Q: A loop cysteine sits among leucines and a proline at this site on the target, alkylmercury lyase, which cleaves carbon–mercury bonds.

The target sequence is MTSPARYAHHWHMRVEIVYVEGCPNWREAGAHLGAAAAGLVDVEITYRRVATDDEAAALSFAGSPTILVDGIDAFDDAVPAMELACRLYQTDAGLMGLPTVTQLAEALRRRLPID

The starting 67-residue minibinder is NIKKVDKETLKMIKRAVKQMKRFKVEEDEQEDIVREMLKDYGILDEKIIDEMIKYFIDEGLIEPKKN

In silico complex, binder last:
């Protein structure tokens, strides 16, 4: 029996989908994130709507949807957006408005604690 | 009519089109990518789409499809 203390008490991952309601794809991005997190324990997924340029500028926002893992964008190529904007992701299928399940799963795995 | 598109929506689309330049998209693919982007926003009227493509070309944000 593996020790739950080494696994459970060190990790609680907070993943936040930051979105603009008028941009497409944030709901589907949530579905992709849910699938990507399915094998992980203690992943909390929440949504945060931004409605104004000032709100976008005040957050770690790189266009809708932005995926934050513990406050940090899931993707190394993120570029801050100081205004309301919809985001493009490079995927195996080309430029898309959301990341793939595989991209999100990989991004989450990179953020798993090593302790 | 492009003037019927909500101003905030147009602003967000323009920003997404500018973002495309960061990805080194082939010039002959840019128009197709933006057309699919517009459909994601629920812009399905082909006349409005054509007008928006022309607008983005005139603004220098995308290159016209050569054939």
């Amino acid at each position: 029996m593996t020790s739950p203390a080494r696994y459970a008490h060190h990790w609680h991952m907070r993943v936040e989908i930051v979105y603009v309601e008028g941009c497409p794809n944030w709901r589907e991005a949530g579905a992709h994130l849910g699938a990507a997190a399915a094998g992980l324990v203690d992943v909390e997924i929440t949504y945060r709507r931004v409605a104004t340029d000032d709100e976008a500028a005040a957050l770690s926002f790189a266009g809708s949807p932005t995926i934050l893992v513990d406050g940090i964008d899931a993707f190394d190529d993120a570029v801050p957006a100081m205004e309301l904007a919809c985001r493009l992701y490079q995927t195996d299928a080309g430029l898309m408005g959301l990341p793939t399940v595989t991209q999100l799963a990989e991004a989450l795995r990179r953020r798993l604690p090593i302790d | 009519n492009i003037k019927k598109v909500d101003k905030e929506t147009l602003k967000m689309i323009k920003r997404a089109v500018k973002q495309m330049k960061r990805f080194k998209v082939e010039e002959d693919e840019q128009e197709d990518i933006v057309r699919e982007m517009l459909k994601d926003y629920g812009i399905l009227d082909e006349k409005i789409i054509d007008e928006m493509i022309k607008y983005f070309i005139d603004e220098g944000l995308i290159e016209p499809k050569k054939n």

What is the evidence?

A: Every structure and binding outcome is computed, and none is measured. Substitutions are always in the binder, and each design is compared with the running best, initially the starting sequence.

Q: Binder F23 rests against target L88, Q90 and L95, and Y41 against target P24 and C86. Would F23Y with Y41L be a gain or a loss?

A: A predicted loss. No reliable complex emerges, so neither substitution can be singled out.

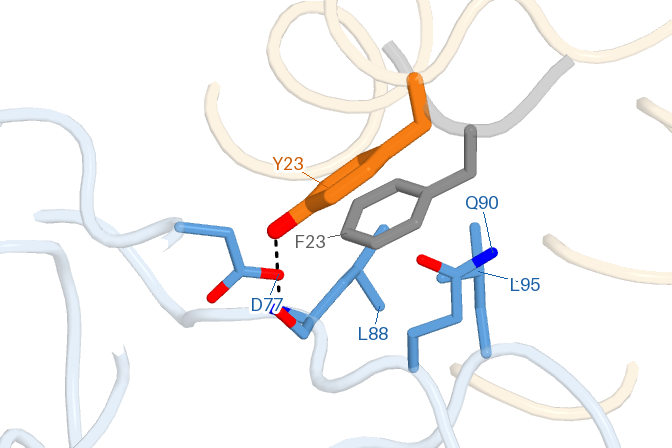
F23Y near target L88, Q90 and L95, with the old side chain gray, the new one orange and target residues blue. In every panel, a dashed line is a polar contact in that particular model; the text follows the consensus of the predictions, so the two can differ.

Q: K11 has no lasting target contact. True or false: K11E with F23M, again replacing that ring, would cost binding.

A: True, in the prediction. The placement is uncertain; flexible methionine may fill the ring's space poorly.

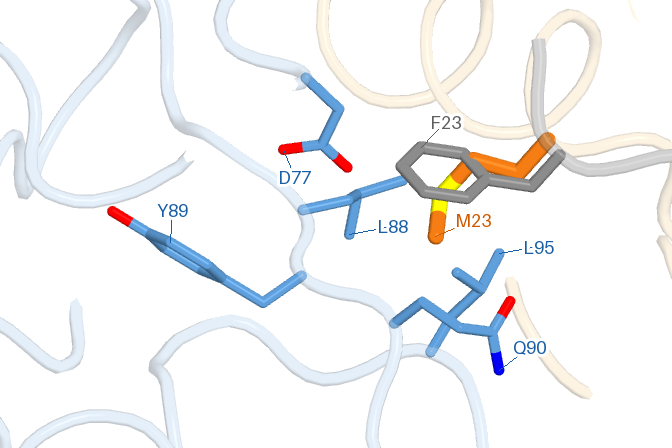
F23M, laid onto the earlier design's pose, near target L88, Q90 and L95.

Q: R22 touches target V79, and Y41 target P24 and C86. Would dropping R22Y with Y41F mean missing a better binder?

A: Yes, predicted binding improves, and this becomes the running best. F41 keeps both partners, while Y22 finds no stable contact. Shedding a hydroxyl may suit this nonpolar patch.

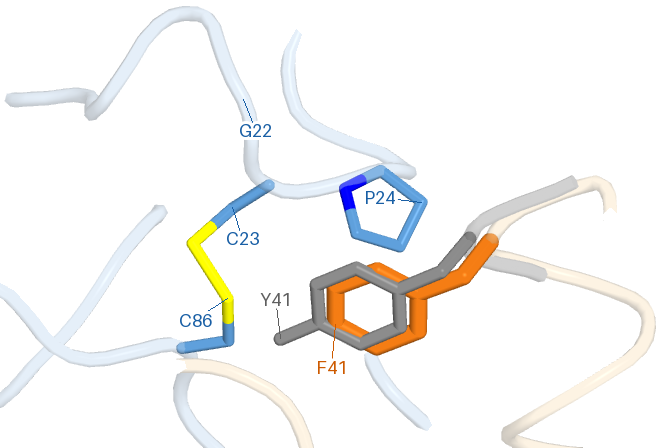
Y41F beside target P24 and C86.

Q: Q19 touches target R87 and L88 and hydrogen-bonds to the C86 and L88 backbone; F23 meets target L88, Q90 and L95. Label Q19Y with F23H as gain, loss or neutral.

A: A large predicted loss, with no dependable pose. Tyrosine may disrupt the backbone bonds, and histidine is more polar than phenylalanine.

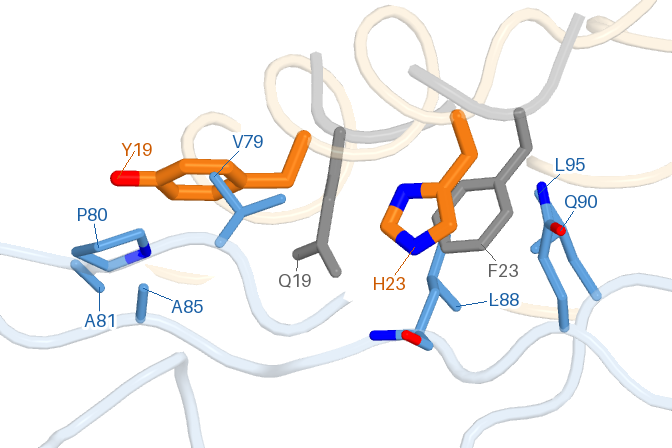
Q19Y and F23H near target A85, L88, Q90 and L95.

Q: M20 grazes target L88 and L95, and F41 covers target P24 and C86. Is M20L with F41K likely to hurt?

A: Yes, severely, by prediction. The complex is unresolved, but a charge plausibly suits that nonpolar patch badly.

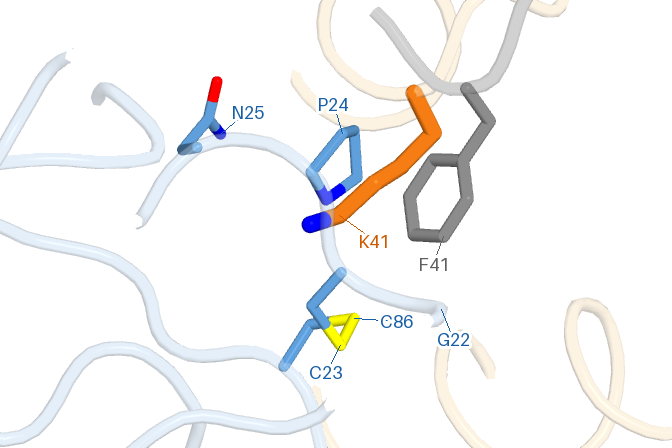
F41K near target P24 and C86.

Q: D40 and F41 both lean on target P24. Would D40E with F41Y be a gain or a loss?

A: A large predicted loss, without a trustworthy pose. The starting binder accommodates Y41, so its hydroxyl alone is an incomplete explanation.

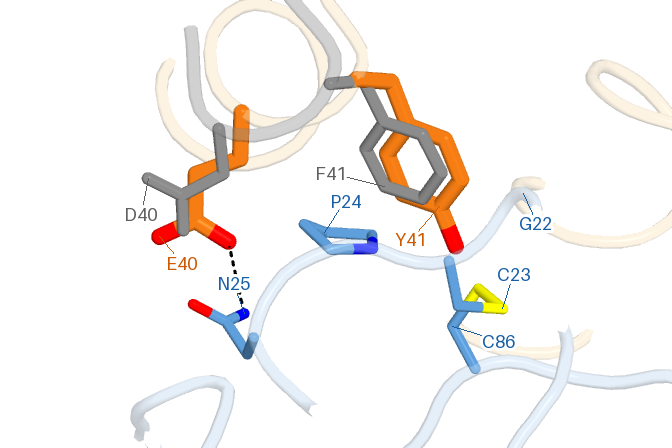
D40E and F41Y near target P24, N25 and C86.

Q: Q19 bonds to the target backbone at C86 and L88, while E26 has no steady partner. True or false: Q19R with E26K would cost binding.

A: False; predicted binding rises greatly, giving a new running best. R19 hydrogen-bonds to the backbone of target A62 and V79, binder R15 gains a salt bridge with target D53, and binder M20 settles against target L88. Arginine's reach probably helps, though K26, still without a partner, may contribute through charge.

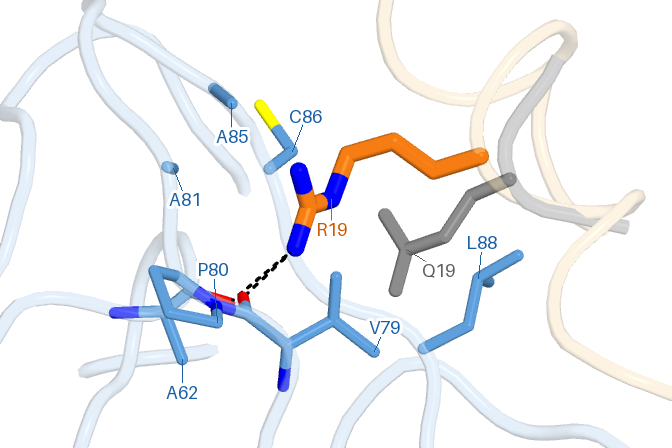
Q19R near target A62, V79, C86 and L88.

Q: M12 touches target L84, A85 and C86; D28 has no regular contact. Would skipping M12L with D28Q mean missing a better binder?

A: Yes, it is predicted to bind better and becomes the running best. L12 meets target G22, C23, L84 and C86, so its branched shape may fit between these loops. Q28 makes no steady contact, but its share is unknown.

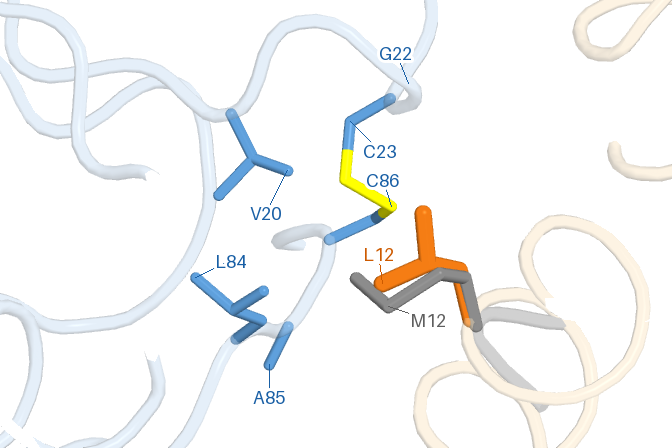
M12L among target G22, C23, L84 and C86.

Q: R15 forms salt bridges with target D53 and E83 and bonds to the L84 backbone; R19 holds the target's A62 and V79 backbone. How would you label R15K with R19Y?

A: A large predicted loss. K15 keeps E83 and L84 but loses D53, and Y19 merely brushes target C86. Arginine's broad, hydrogen-donating tip seems hard to replace.

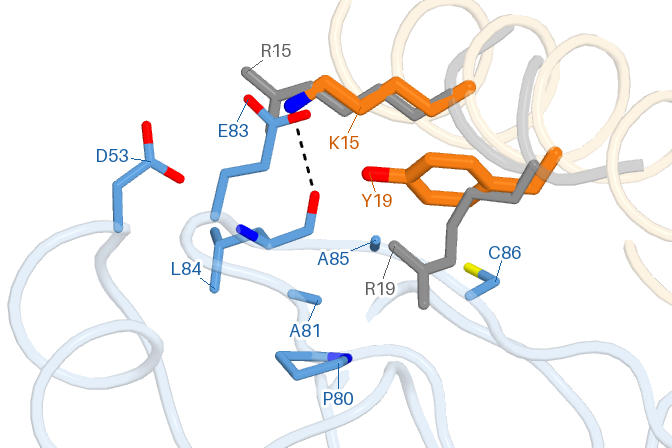
R15K and R19Y near target D53, E83, L84 and C86.

Q: Y22 now touches target V79, whose backbone R19 binds. Is R19V with Y22W likely to hurt?

A: Yes, predicted binding falls sharply, and no convincing pose appears. Valine's side chain cannot donate hydrogen bonds, which may matter.

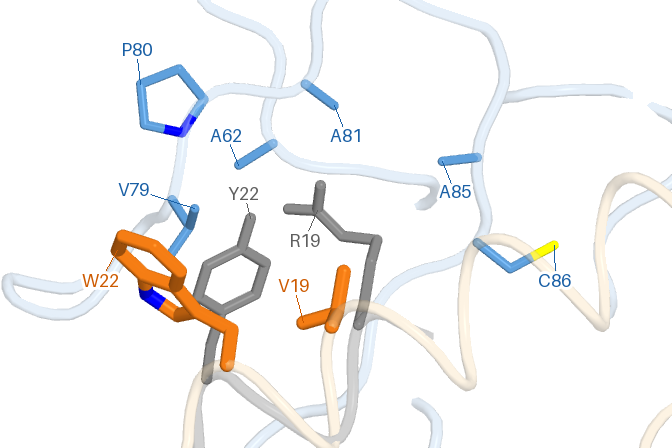
R19V and Y22W near target A62 and V79.

Q: R19F with F23Q replaces the partner of target A62 and V79 and the ring against L88, Q90 and L95. Gain or loss?

A: A large predicted loss, with the placement uncertain. A nonpolar group at a hydrogen-bonding position and a polar one beside leucines could both be mismatched.

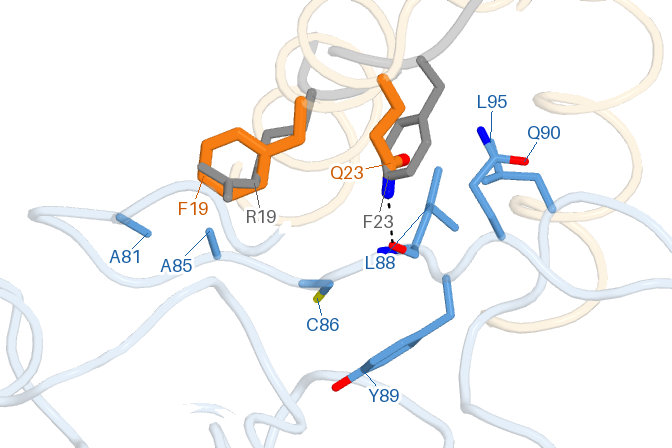
R19F and F23Q near target A81, L88, Q90 and L95.

Q: E8 skims target L84, and F41 lies against target P24 and C86. True or false: E8D with F41E would cost binding.

A: True, heavily, in the model. D8 has no stable contact and E41 keeps only P24. Binder L12 loses target C86 and binder D40 loses P24, despite new contacts elsewhere. Charge again seems unwelcome at 41.

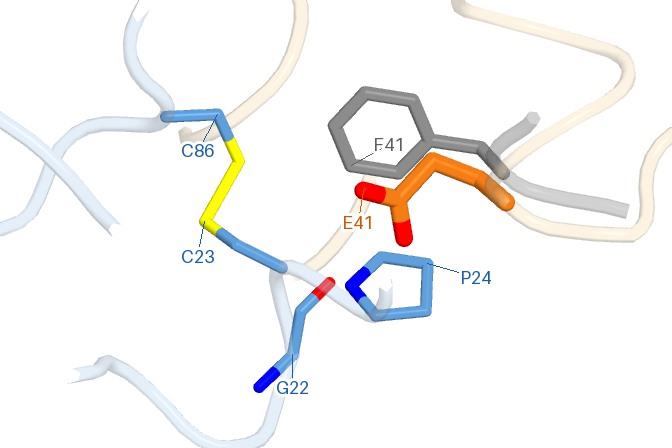
F41E near target P24 and C86.

Q: D40 touches target P24 and hydrogen-bonds to N25; R19 bonds to target A62 and V79. Would discarding R19E with D40W mean missing a better binder?

A: No, predicted binding declines steeply. W40 spreads over target P24, L88, M96 and G97, but E19 only grazes L88, and binder R15 loses target D53. Added surface apparently cannot offset the lost polar bonds.

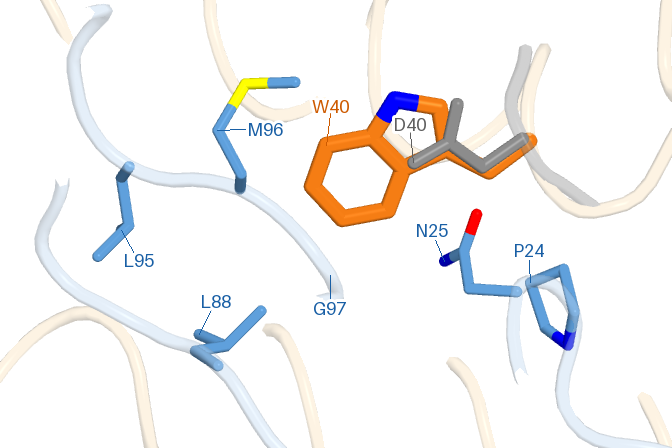
D40W near target P24, L88, M96 and G97.

Q: L12 nestles against target G22, C23, L84 and C86, and V25 lightly touches target L95. What label fits L12F with V25M?

A: A large predicted loss. F12 trades target C23 for V20, M25 rests on L95, and binder D40 loses target P24. The bulkier ring may shift the binder.

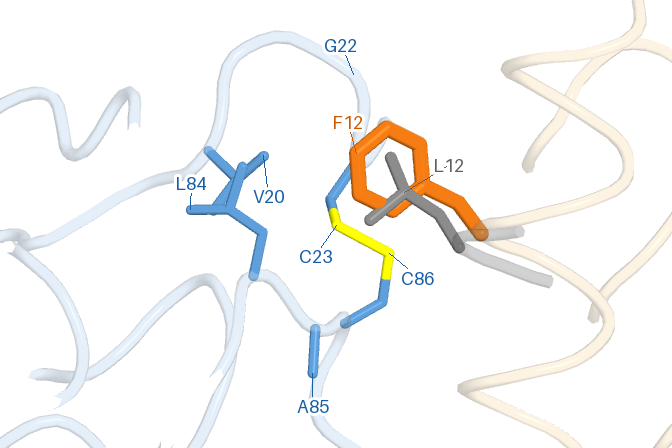
L12F among target V20, G22, C23, L84 and C86.

Q: L12I with R15N changes that same leucine and the arginine bridging target D53 and E83. Is it likely to hurt?

A: Yes, badly, by prediction. I12 makes only glancing contacts. N15 keeps the bond to target L84 but cannot form salt bridges, although binder K11 picks up D53. Both shape and charge may be responsible.

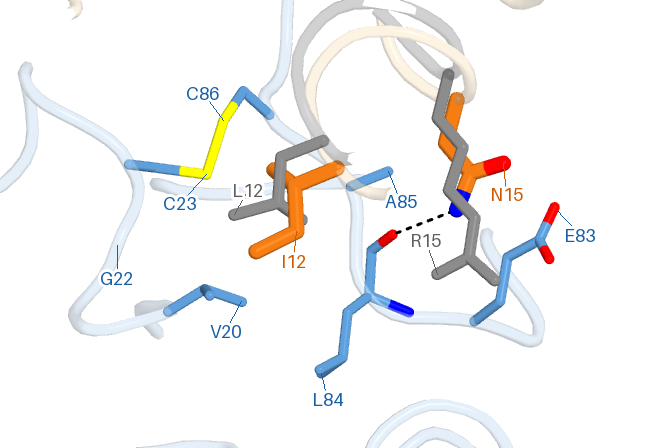
L12I and R15N near target C23, E83, L84 and C86.

Q: R19 bonds to target A62 and V79, and M20 rests on target L88. Is R19Y with M20Q a gain or a loss?

A: A large predicted loss, with no reliable arrangement. Tyrosine probably cannot reproduce arginine's bonds, and glutamine puts polarity beside a leucine.

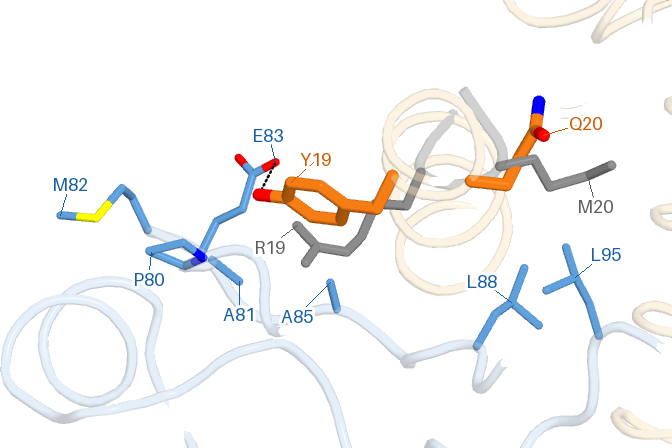
R19Y and M20Q near target A81, A85 and L88.

Q: A16 just reaches target C86 and L88, and L12 spans the target's C23 and C86 loops. True or false: L12M with A16F would cost binding.

A: True, with a large predicted drop. M12 loses target G22 and C23. F16 meets L88, but binder M37 loses that contact and binder F23 loses target Q90, suggesting crowding.

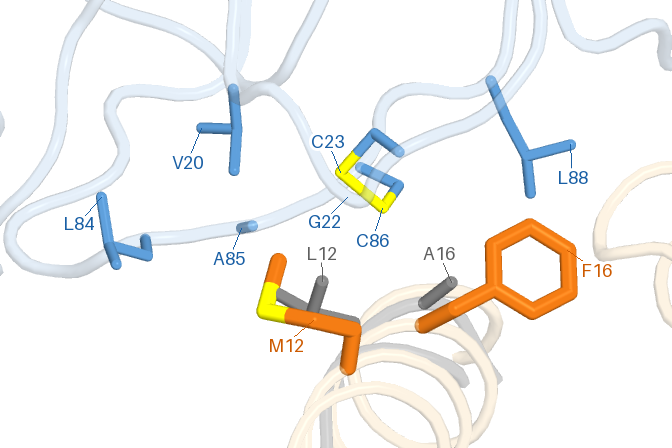
L12M and A16F near target C23, C86 and L88.

Q: L12M with D40E replaces that leucine and the partner of target P24 and N25. Would leaving it out mean missing a better binder?

A: No, predicted binding declines. E40 keeps both contacts, while M12 again gives up target G22 and C23 for A85. That hints that leucine fits better, though neither substitution is isolated.

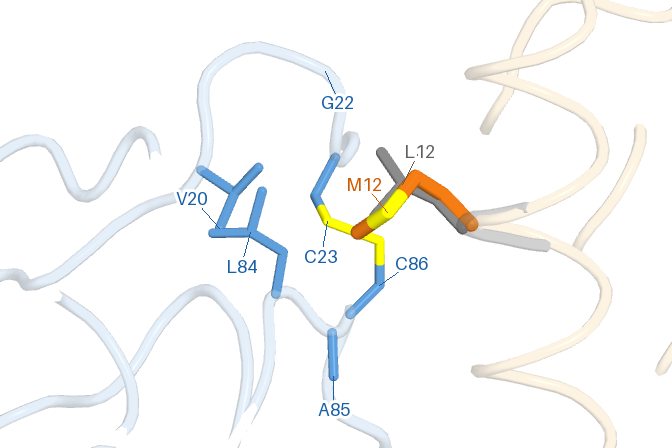
L12M near target G22, C23, L84, A85 and C86.

Q: Which design is best overall?

A: The one carrying M12L, Q19R, R22Y, E26K, D28Q and Y41F, predicted to bind far better than the start, with a confidently modelled interface.

Its sequence is NIKKVDKETLKLIKRAVKRMKYFKVKEQEQEDIVREMLKDFGILDEKIIDEMIKYFIDEGLIEPKKN

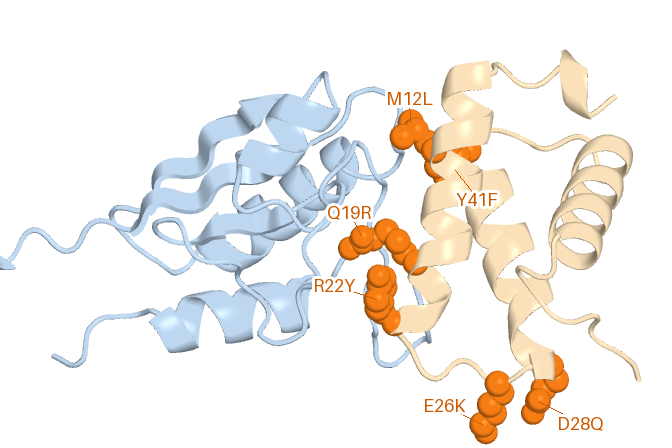
The final complex, with the target pale blue, the binder pale orange and side chains that differ from the start as orange spheres.

Q: What does this target want from a binder?

A: The predictions favor arginines on the first helix: R15 for target D53 and E83, and R19 for the backbone of target A62 and V79. Around them they favor nonpolar side chains: L12 between the target's C23 and C86 loops, F41 over target P24 and C86, F23 against target L88 and L95, and M20 and M37 on target L88. Binder D40 adds a hydrogen bond to target N25.

They disfavor replacing either arginine, charge at binder position 41, polar groups at 20 or 23, and aromatic bulk at 12 or 16. Because substitutions come in pairs, each preference remains an inference.